Target, a winged helix-turn-helix transcriptional regulator from Actinomycetota: MTARDHDAVFQALADPTRRTLLRALSASGPSTLAELSSGVPMSRQAVSKHLALLQDAGLVVGRGEVRGRRYELTPAPLADALGWMVDVGAGWDDRLARLKVQVEARRR
Starting design, a 69-residue minibinder and the first running best: MKLSDEELEEVIKEPMERYKRGEISFYDAMAAVKANARKKLPEDMAAGLIAAIDLGIDFMQQAEEEENQ

Predicted structure:
Amino acid sequence: MTARDHDAVFQALADPTRRTLLRALSASGPSTLAELSSGVPMSRQAVSKHLALLQDAGLVVGRGEVRGRRYELTPAPLADALGWMVDVGAGWDDRLARLKVQVEARRR
Amino acid sequence: MKLSDEELEEVIKEPMERYKRGEISFYDAMAAVKANARKKLPEDMAAGLIAAIDLGIDFMQQAEEEENQ
Repeated sequence: MTARDHDAVFQALADPTRRTLLRALSASGPSTLAELSSGVPMSRQAVSKHLALLQDAGLVVGRGEVRGRRYELTPAPLADALGWMVDVGAGWDDRLARLKVQVEARRR
Repeated sequence: MKLSDEELEEVIKEPMERYKRGEISFYDAMAAVKANARKKLPEDMAAGLIAAIDLGIDFMQQAEEEENQ
């Protein structure tokens, strides 16, 4: 119904650094703070703050003890945001399922 | 970041209504949402919305490709 339920996702992704971190997690899978920090020109402390903002939006979860903590992308809020856009005009389950088939057959 | 009722209507609702009516595909509707966002929203709001669309679609496609191997 309202954009406010998904606004946190959009706000979290407005920052290019947070987009870079998410793309890195998508490409590499679960990663430590050290591994993520090696891919960007910023301190571990700064990267940790970005990860906390992504975690607040539900896009990332940290697993394990602080010392060995691995961060992984949790894509459910992205799927929810797409479904919300569809729900503004249509039933999301049916339309999204048809899109998956249509995208898979895109080679057509 | 806050989308007004007018922004929702102009950026998201109209393309999705066309998709709901079967006039355009889901992908075409999302492309229209992205184009509208670029025209009508502040740059940072547009970037966030576009990224959510692109990343969401990428994850859906990635999952389907893995199943087809």
Every structure here, and every change in binding, is a prediction and not a measurement.

Q: Sort M30Y/A52Y into one of three bins: stronger binder, weaker binder, or no change.

A: Weaker binder, by a wide margin in the prediction. The running best stays the starting design. There, M30 on the binder's helix 2 rests against the target's L82 and M85, and A52 on helix 3 sits against the target's F10. With both tyrosines in place, the model no longer settles on a reliable placement for either. Tyrosine is bulky and carries a polar hydroxyl, which probably suits these greasy surroundings poorly. The pair can't say which swap does more harm.

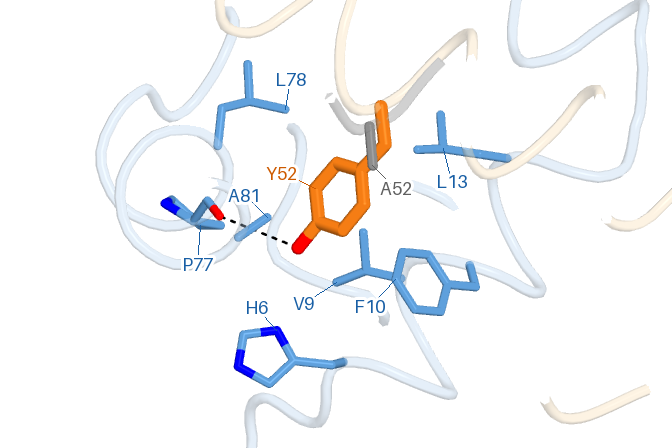
Close-up of the A52Y swap, with the old side chain in gray, the new one in orange and target residues, including F10, L13 and A81, in blue. Each close-up shows one of several predicted models, with close polar atoms joined by dashes; only those that persist from model to model count as bonds in the text.

Q: Would you be so kind as to tell me whether the F59L/E64M mutant is predicted to bind the target more tightly or more loosely than the running best does?

A: More loosely, unfortunately, so the running best is kept. Both positions lie on the binder's helix 3. F59 touches the target's P75, and so does L59. E64 has no lasting contact with the target, and M64 finds none either. The contacts don't explain the predicted loss, and the pair leaves open which swap causes it.

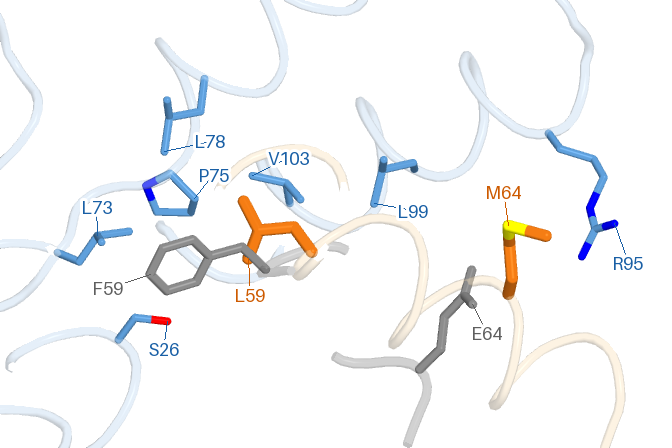
Close-up of the F59L and E64M swaps, with target residues including L73, P75 and L99.

Q: Does M60Q/Q61S hurt the binder's predicted binding?

A: No, binding is essentially unchanged, and the running best is not replaced. M60, on the binder's helix 3, only grazes the target's L82, and Q60 does the same. Its neighbour Q61 makes no lasting contact, before or after becoming serine. Changing the polarity of side chains that do so little at the interface probably costs little.

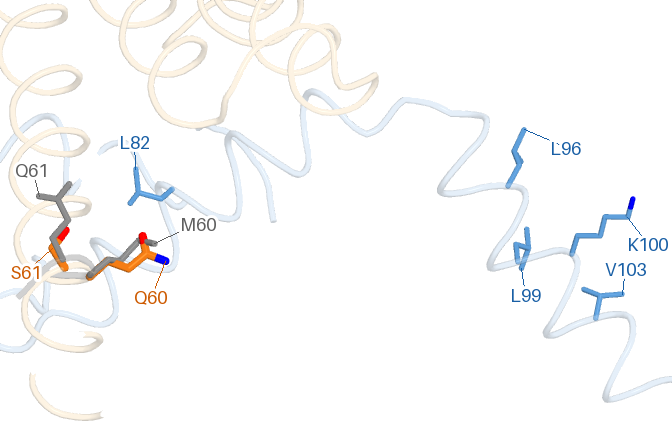
Close-up of the M60Q and Q61S swaps, with target residues including L82, L96 and L99.

Q: What is the net effect on predicted binding when the running best is altered to give the F26V/F59Y mutant?

A: A net loss in binding, so the running best holds. F26, on the binder's helix 2, lies against the target's V86 and L99; V26 keeps neither contact, probably because valine is much smaller. On helix 3, Y59 does the opposite: it keeps F59's contact with the target's P75 and adds S26 and L73. Elsewhere, the binder's M60 gains the target's L82 while its M1 loses the target's F10. The loss at position 26 is the likelier cause, but the two swaps aren't separated.

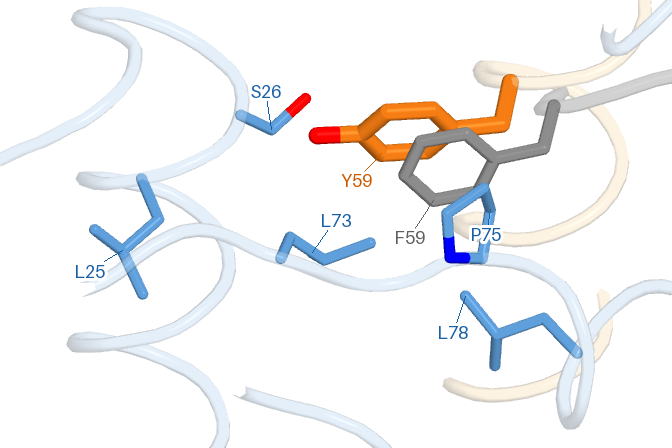
Close-up of the F59Y swap, with target residues including S26, L73 and P75.

Q: Characterise the predicted binding outcome of M1S/K2P.

A: Improved binding, and this mutant becomes the running best. Both residues sit in the loop that opens the binder chain. M1 rests on the target's F10, whereas S1 has only light contact with the target's D7 and Q11. K2 brushes D7, and P2 does too. The contacts shrink while the prediction improves, so they don't explain the gain. Nor can it be assigned to one swap.

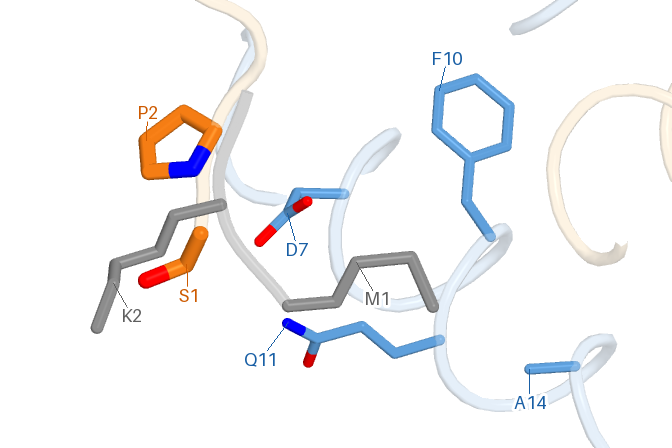
Close-up of the M1S and K2P swaps, with target residues D7, F10, Q11 and A14.

Q: Is K20L/A52L predicted to be a gain-of-affinity change?

A: No, affinity is about the same, and the running best stays put. K20, on the binder's helix 1, touches the target's V86; L20 also reaches G89 and A90. On helix 3, A52 touches the target's F10, and L52 extends to L13, A81 and L82. Yet the binder's M30 and I53 both lose their hold on L82. The larger leucine at 52 may be taking space its neighbours used, leaving no net benefit.

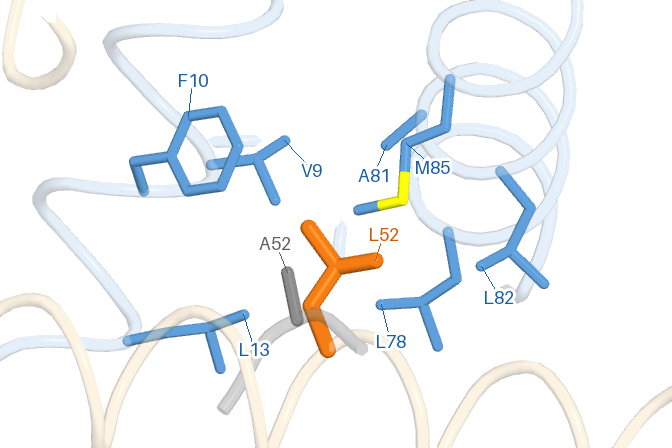
Close-up of the A52L swap, with target residues including F10, L13, A81 and L82.

Q: Sort D44H/G56H into one of three bins: stronger binder, weaker binder, or no change.

A: Weaker binder, and the predicted drop is large; the running best is unchanged. Both positions are on the binder's helix 3. D44 grazes the target's A14, and H44 grazes A14 and Q11. G56 has light contact with the target's L78 and L82, while H56 presses on both and on A79. At the same time the binder's M30 loses L82 and M85, and its I53 loses L82. Glycine has no side chain, so histidine's bulk at 56 probably disturbs a close fit, though D44H is not cleared.

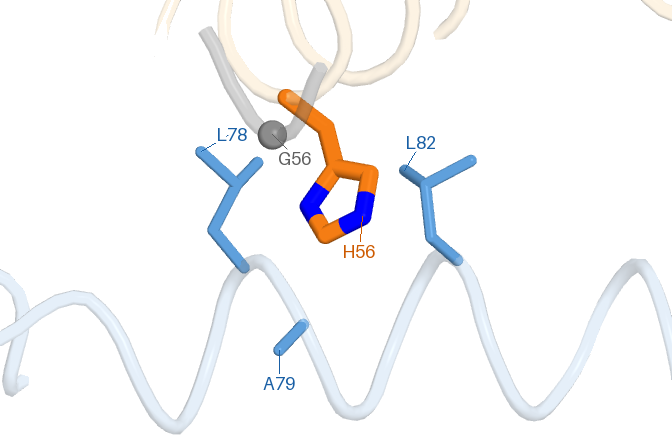
Close-up of the G56H swap, with target residues L78, A79 and L82.

Q: Would you be so kind as to tell me whether the M16L/M60F mutant is predicted to bind the target more tightly or more loosely than the running best does?

A: Much more loosely, so the running best remains. M16, on the binder's helix 1, covers the target's M85 and V86; L16 keeps only V86. On helix 3, F60 turns M60's light touch on the target's L82 into firm contact with L82 and A79. The binder's L8 also picks up A3, but its M30 loses both L82 and M85. The bulk of F60 may be crowding that area, though M16L could be equally to blame.

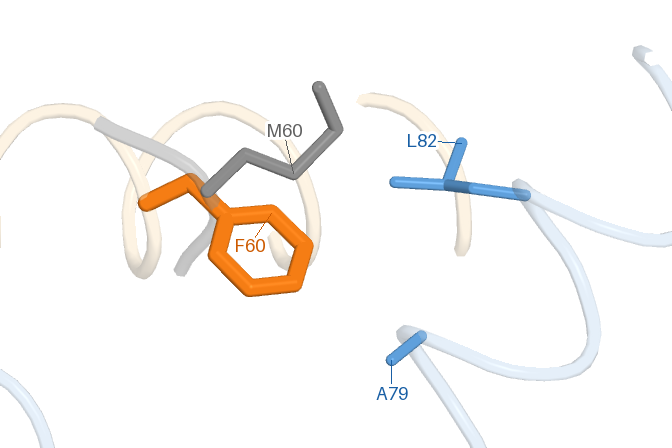
Close-up of the M60F swap, with target residues A79 and L82.

Q: Does D5H/M16L hurt the binder's predicted binding?

A: Yes, it hurts binding badly, and the running best is kept. D5, on the binder's helix 1, has no lasting contact, while H5 lands on the target's A3. Further along that helix, L16 again holds V86 but not M85, perhaps because leucine is shorter than methionine. The binder's M60 gains the target's L99, but K13 loses V88 and M30 loses L82. M16L now features in two large predicted losses, each time with a partner.

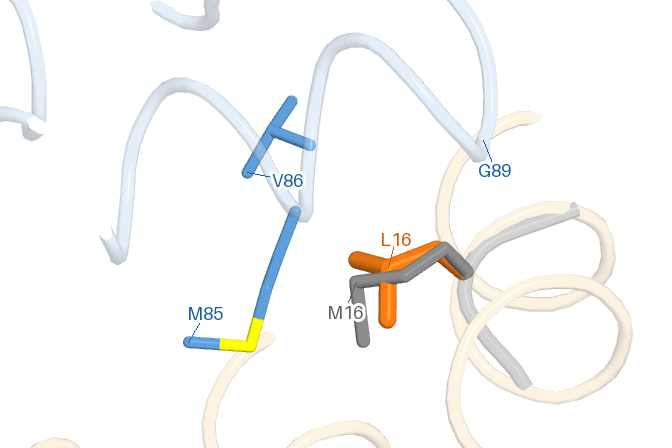
Close-up of the M16L swap, with the old binder laid onto the new pose and target residues M85, V86 and G89.

Q: What is the net effect on predicted binding when the running best is altered to give the D5E/M30F mutant?

A: A net gain in binding, and this mutant takes over as the running best. On the binder's helix 1, D5E keeps the negative charge, and neither residue has a lasting contact with the target. On helix 2, M30 covers the target's L82 and M85; F30 covers both and adds V86. A greasy aromatic ring plausibly suits this greasy patch. That makes M30F the likelier source of the gain, although it isn't tested alone.

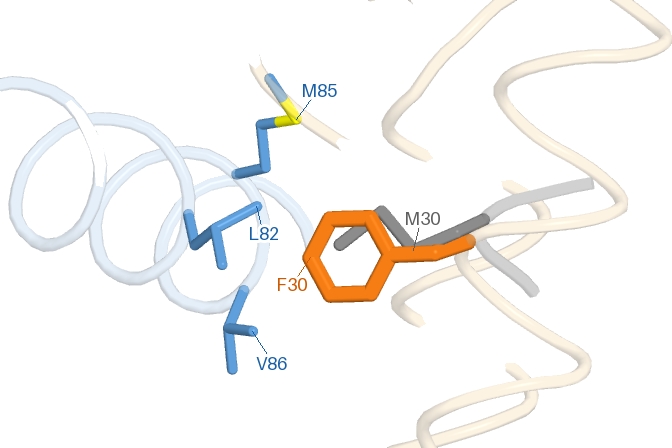
Close-up of the M30F swap, with target residues L82, M85 and V86.

Q: Characterise the predicted binding outcome of P2R/D44E.

A: Unchanged binding, so the running best stands. P2, in the binder's opening loop, rests on the target's D7. R2 stays there and adds a salt bridge, as expected when a positive side chain meets a negative one. On helix 3, D44 and E44 alike only graze the target's A14. The new salt bridge brings no visible benefit, perhaps because pairing charges near water gains little overall.

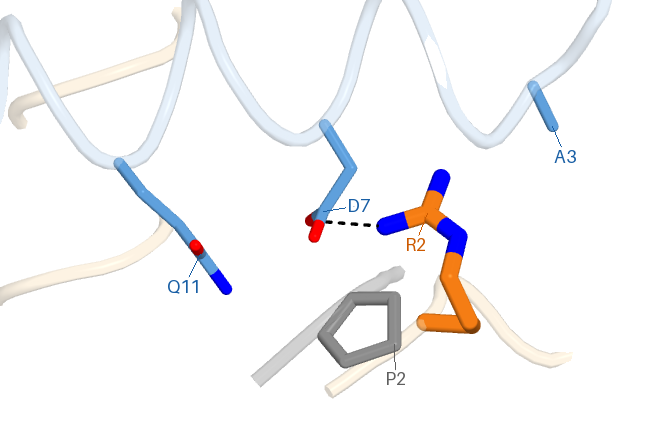
Close-up of the P2R swap, with target residues A3, D7 and Q11.

Q: Is P2Q/F59L predicted to be a gain-of-affinity change?

A: No, affinity is about the same, and the running best is retained. In the loop, Q2 only grazes the target's D7 and Q11, where P2 sits firmly on D7. On helix 3, F59 touches the target's S26, L73 and P75; L59 gives up S26. Nearby, the binder's L55 trades L78 for R23, and its D58 forms a salt bridge with R23. These small gains and losses may cancel. F59L accompanied a loss earlier, but with a different partner and in an earlier design.

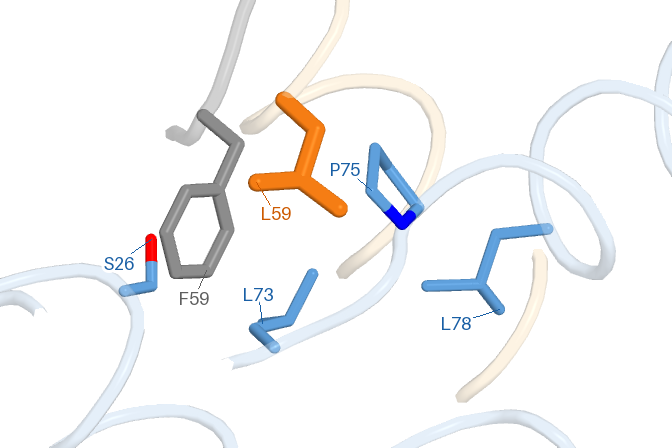
Close-up of the F59L swap, with target residues including S26, L73 and P75.

Q: Sort L3I/F59V into one of three bins: stronger binder, weaker binder, or no change.

A: No change is predicted, and the running best carries on. L3, in the binder's loop, lightly touches the target's D7, and so does I3. On helix 3, V59 keeps P75 but loses F59's contacts with the target's S26 and L73. Other binder residues make new contacts: L8 with F10, L55 with R23 and M60 with L82. Valine is smaller but still greasy, which may be enough beside P75.

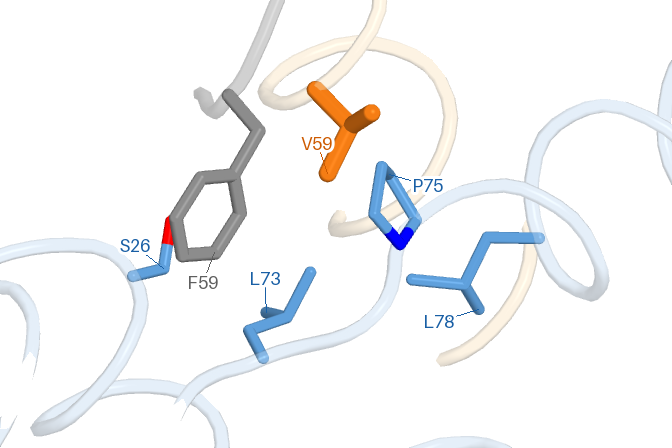
Close-up of the F59V swap, with target residues including S26, L73 and P75.

Q: Would you be so kind as to tell me whether the A52L/L55F mutant is predicted to bind the target more tightly or more loosely than the running best does?

A: More loosely, so the running best is not replaced. Both positions face the target from the binder's helix 3. A52 touches only F10, while L52 touches V9, F10, L13, A81 and M85. L55 sits on the target's L22 and L78, and F55 adds R23. Meanwhile, the binder's I53 loses L82. More contacts don't mean better predicted binding here; the added bulk may be straining the fit, but the pair doesn't show at which position.

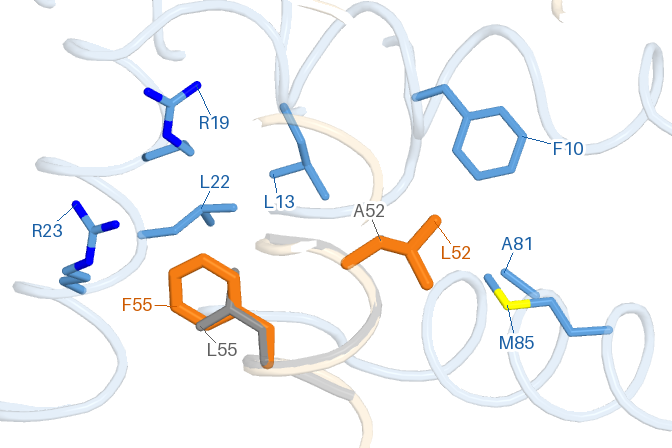
Close-up of the A52L and L55F swaps, with target residues including F10, L13, L22 and R23.

Q: Does P2K/M16L hurt the binder's predicted binding?

A: Yes, it hurts binding, and the running best stays. K2, in the loop, remains on the target's D7, a sensible neighbour for a positive charge. On helix 1, L16 this time keeps both of M16's contacts, M85 and V86. The contacts therefore don't account for the loss. M16L has now been in three weaker mutants, always with company.

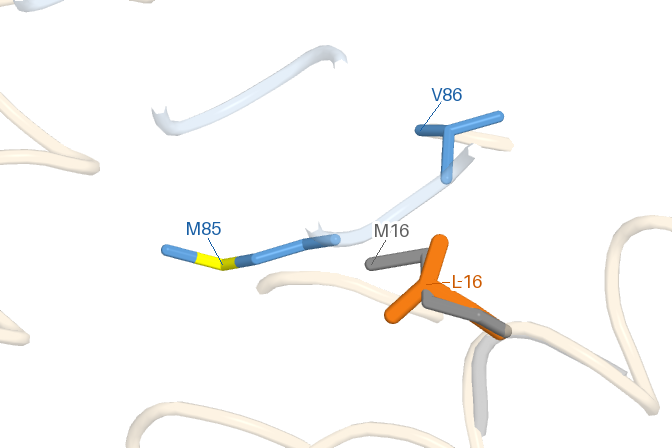
Close-up of the M16L swap, with the old binder laid onto the new pose and target residues M85 and V86.

Q: What is the net effect on predicted binding when the running best is altered to give the K20F/L55F mutant?

A: A net gain in binding, and this mutant becomes the running best. On the binder's helix 1, K20 lies on the target's V86 and A90; F20 covers those and G89. On helix 3, F55 keeps L55's contacts with the target's L22 and L78 and adds R23. Trading a charged lysine for a greasy ring probably suits the patch around V86. Still, the two swaps share the credit, and L55F was also in a weaker mutant alongside A52L.

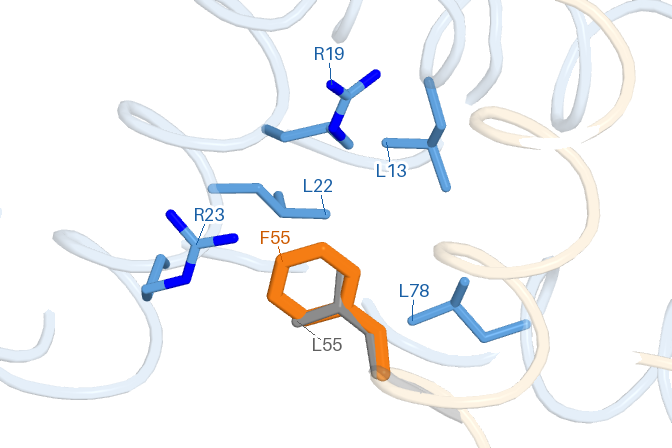
Close-up of the L55F swap, with target residues including L22, R23 and L78.

Q: Characterise the predicted binding outcome of E17H/F55Y.

A: Impaired binding, so the running best is kept. E17, on the binder's helix 1, rests on the target's G89, and H17 only grazes it. On helix 3, Y55 keeps the target's L22 and L78, and its side chain forms hydrogen bonds with R23 and with the backbone of R19. Those bonds don't rescue the mutant. Tyrosine's added polarity may cost as much as it returns, but E17H may also contribute.

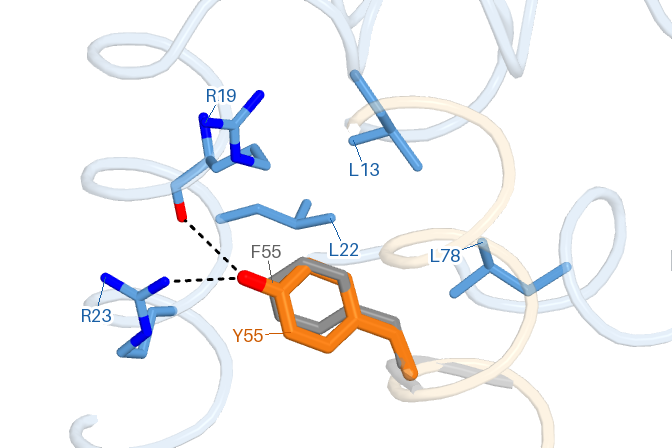
Close-up of the F55Y swap, with target residues including R19, L22, R23 and L78.

Q: Is M16L/F55L predicted to be a gain-of-affinity change?

A: No, it reduces affinity, and the running best is unchanged. On the binder's helix 1, L16 keeps the target's V86 but drops M85. On helix 3, L55 touches L13, L22 and L78, giving up F55's contact with R23. The backbone of the binder's L3 gains a hydrogen bond to D7, which doesn't make up the difference. Both swaps put in a smaller side chain, a plausible reason for the loss, but their shares are unknown.

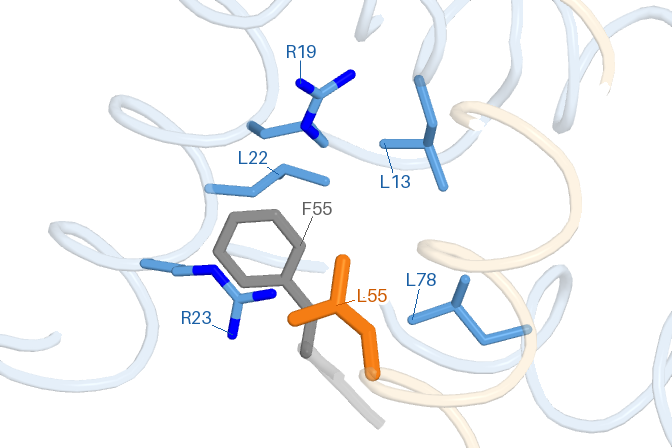
Close-up of the F55L swap, with target residues including L13, L22, R23 and L78.

Q: Sort I12A/A51G into one of three bins: stronger binder, weaker binder, or no change.

A: Weaker binder, the model predicts, so the running best stays. I12, on the binder's helix 1, covers the target's W84, M85 and V88; A12 merely grazes the last two. On helix 3, A51 rests on the target's L13 and R19, which G51 barely reaches. The binder's L3, L8 and E9 gain W84, M85 and V88 respectively, while M16 loses M85 and I53 loses L82. Both swaps strip away greasy surface, which probably weakens the fit.

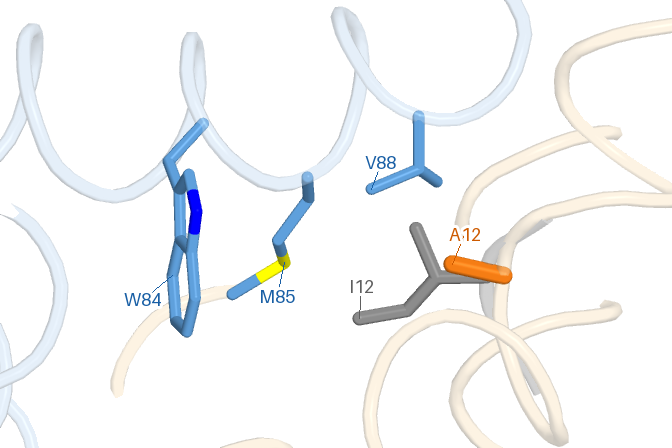
Close-up of the I12A swap, with target residues W84, M85 and V88.

The overall best is the K20F/L55F mutant, which also carries M1S, K2P, D5E and M30F. It is predicted to bind far better than the starting design: SPLSEEELEEVIKEPMERYFRGEISFYDAFAAVKANARKKLPEDMAAGLIAAIDFGIDFMQQAEEEENQ

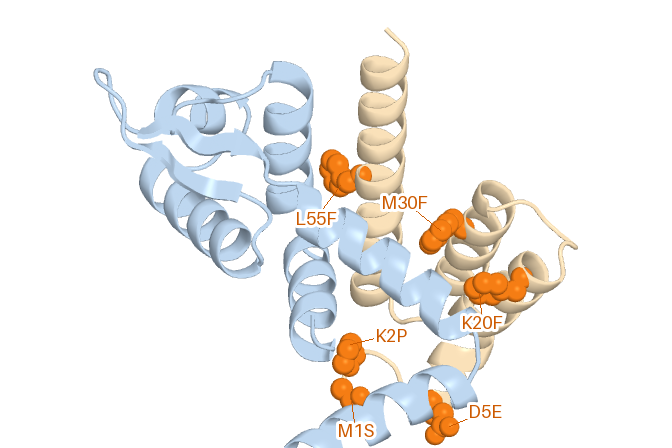
The whole final complex, with the target in pale blue, the binder in pale orange and the side chains that differ from the start as orange spheres.

Q: What does this target want from a binder?

A: The predictions favor a mostly greasy, closely fitted surface built from three helices. On the binder's helix 1, L8, I12, M16 and F20 cover the target's stretch from W84 to A90. Position 12 appears to need a sizeable greasy side chain, and 16 is best left as methionine, since all four mutants with M16L are weaker, though never with that swap alone. At 20, leucine is neutral in its pair and phenylalanine belongs to a winning one.

On helix 2, phenylalanine at 30 looks well suited to the target's L82, M85 and V86, while tyrosine there is part of a large loss. F26 is also worth keeping, with the same doubt about its partner.

On helix 3, L49, A51, A52, I53 and F55 face the target's F10, L13, R19, L22, R23, L78, L82 and M85. Keep 51 and 52 as alanine: glycine at 51 and tyrosine at 52 appear only in weaker mutants, and leucine at 52 is neutral at best. Phenylalanine at 55 is favored over leucine or tyrosine, provided 52 stays small. Position 59 is more forgiving, as leucine and valine can both pass without loss beside the target's P75.

Avoid bulk at 56 and probably at 60, where glutamine is tolerated but phenylalanine joins a large loss. Don't count on charge at position 2: a salt bridge to the target's D7 earns nothing visible. Above all, don't judge a swap by its number of contacts, because several mutants gain contacts and are still predicted to bind more weakly.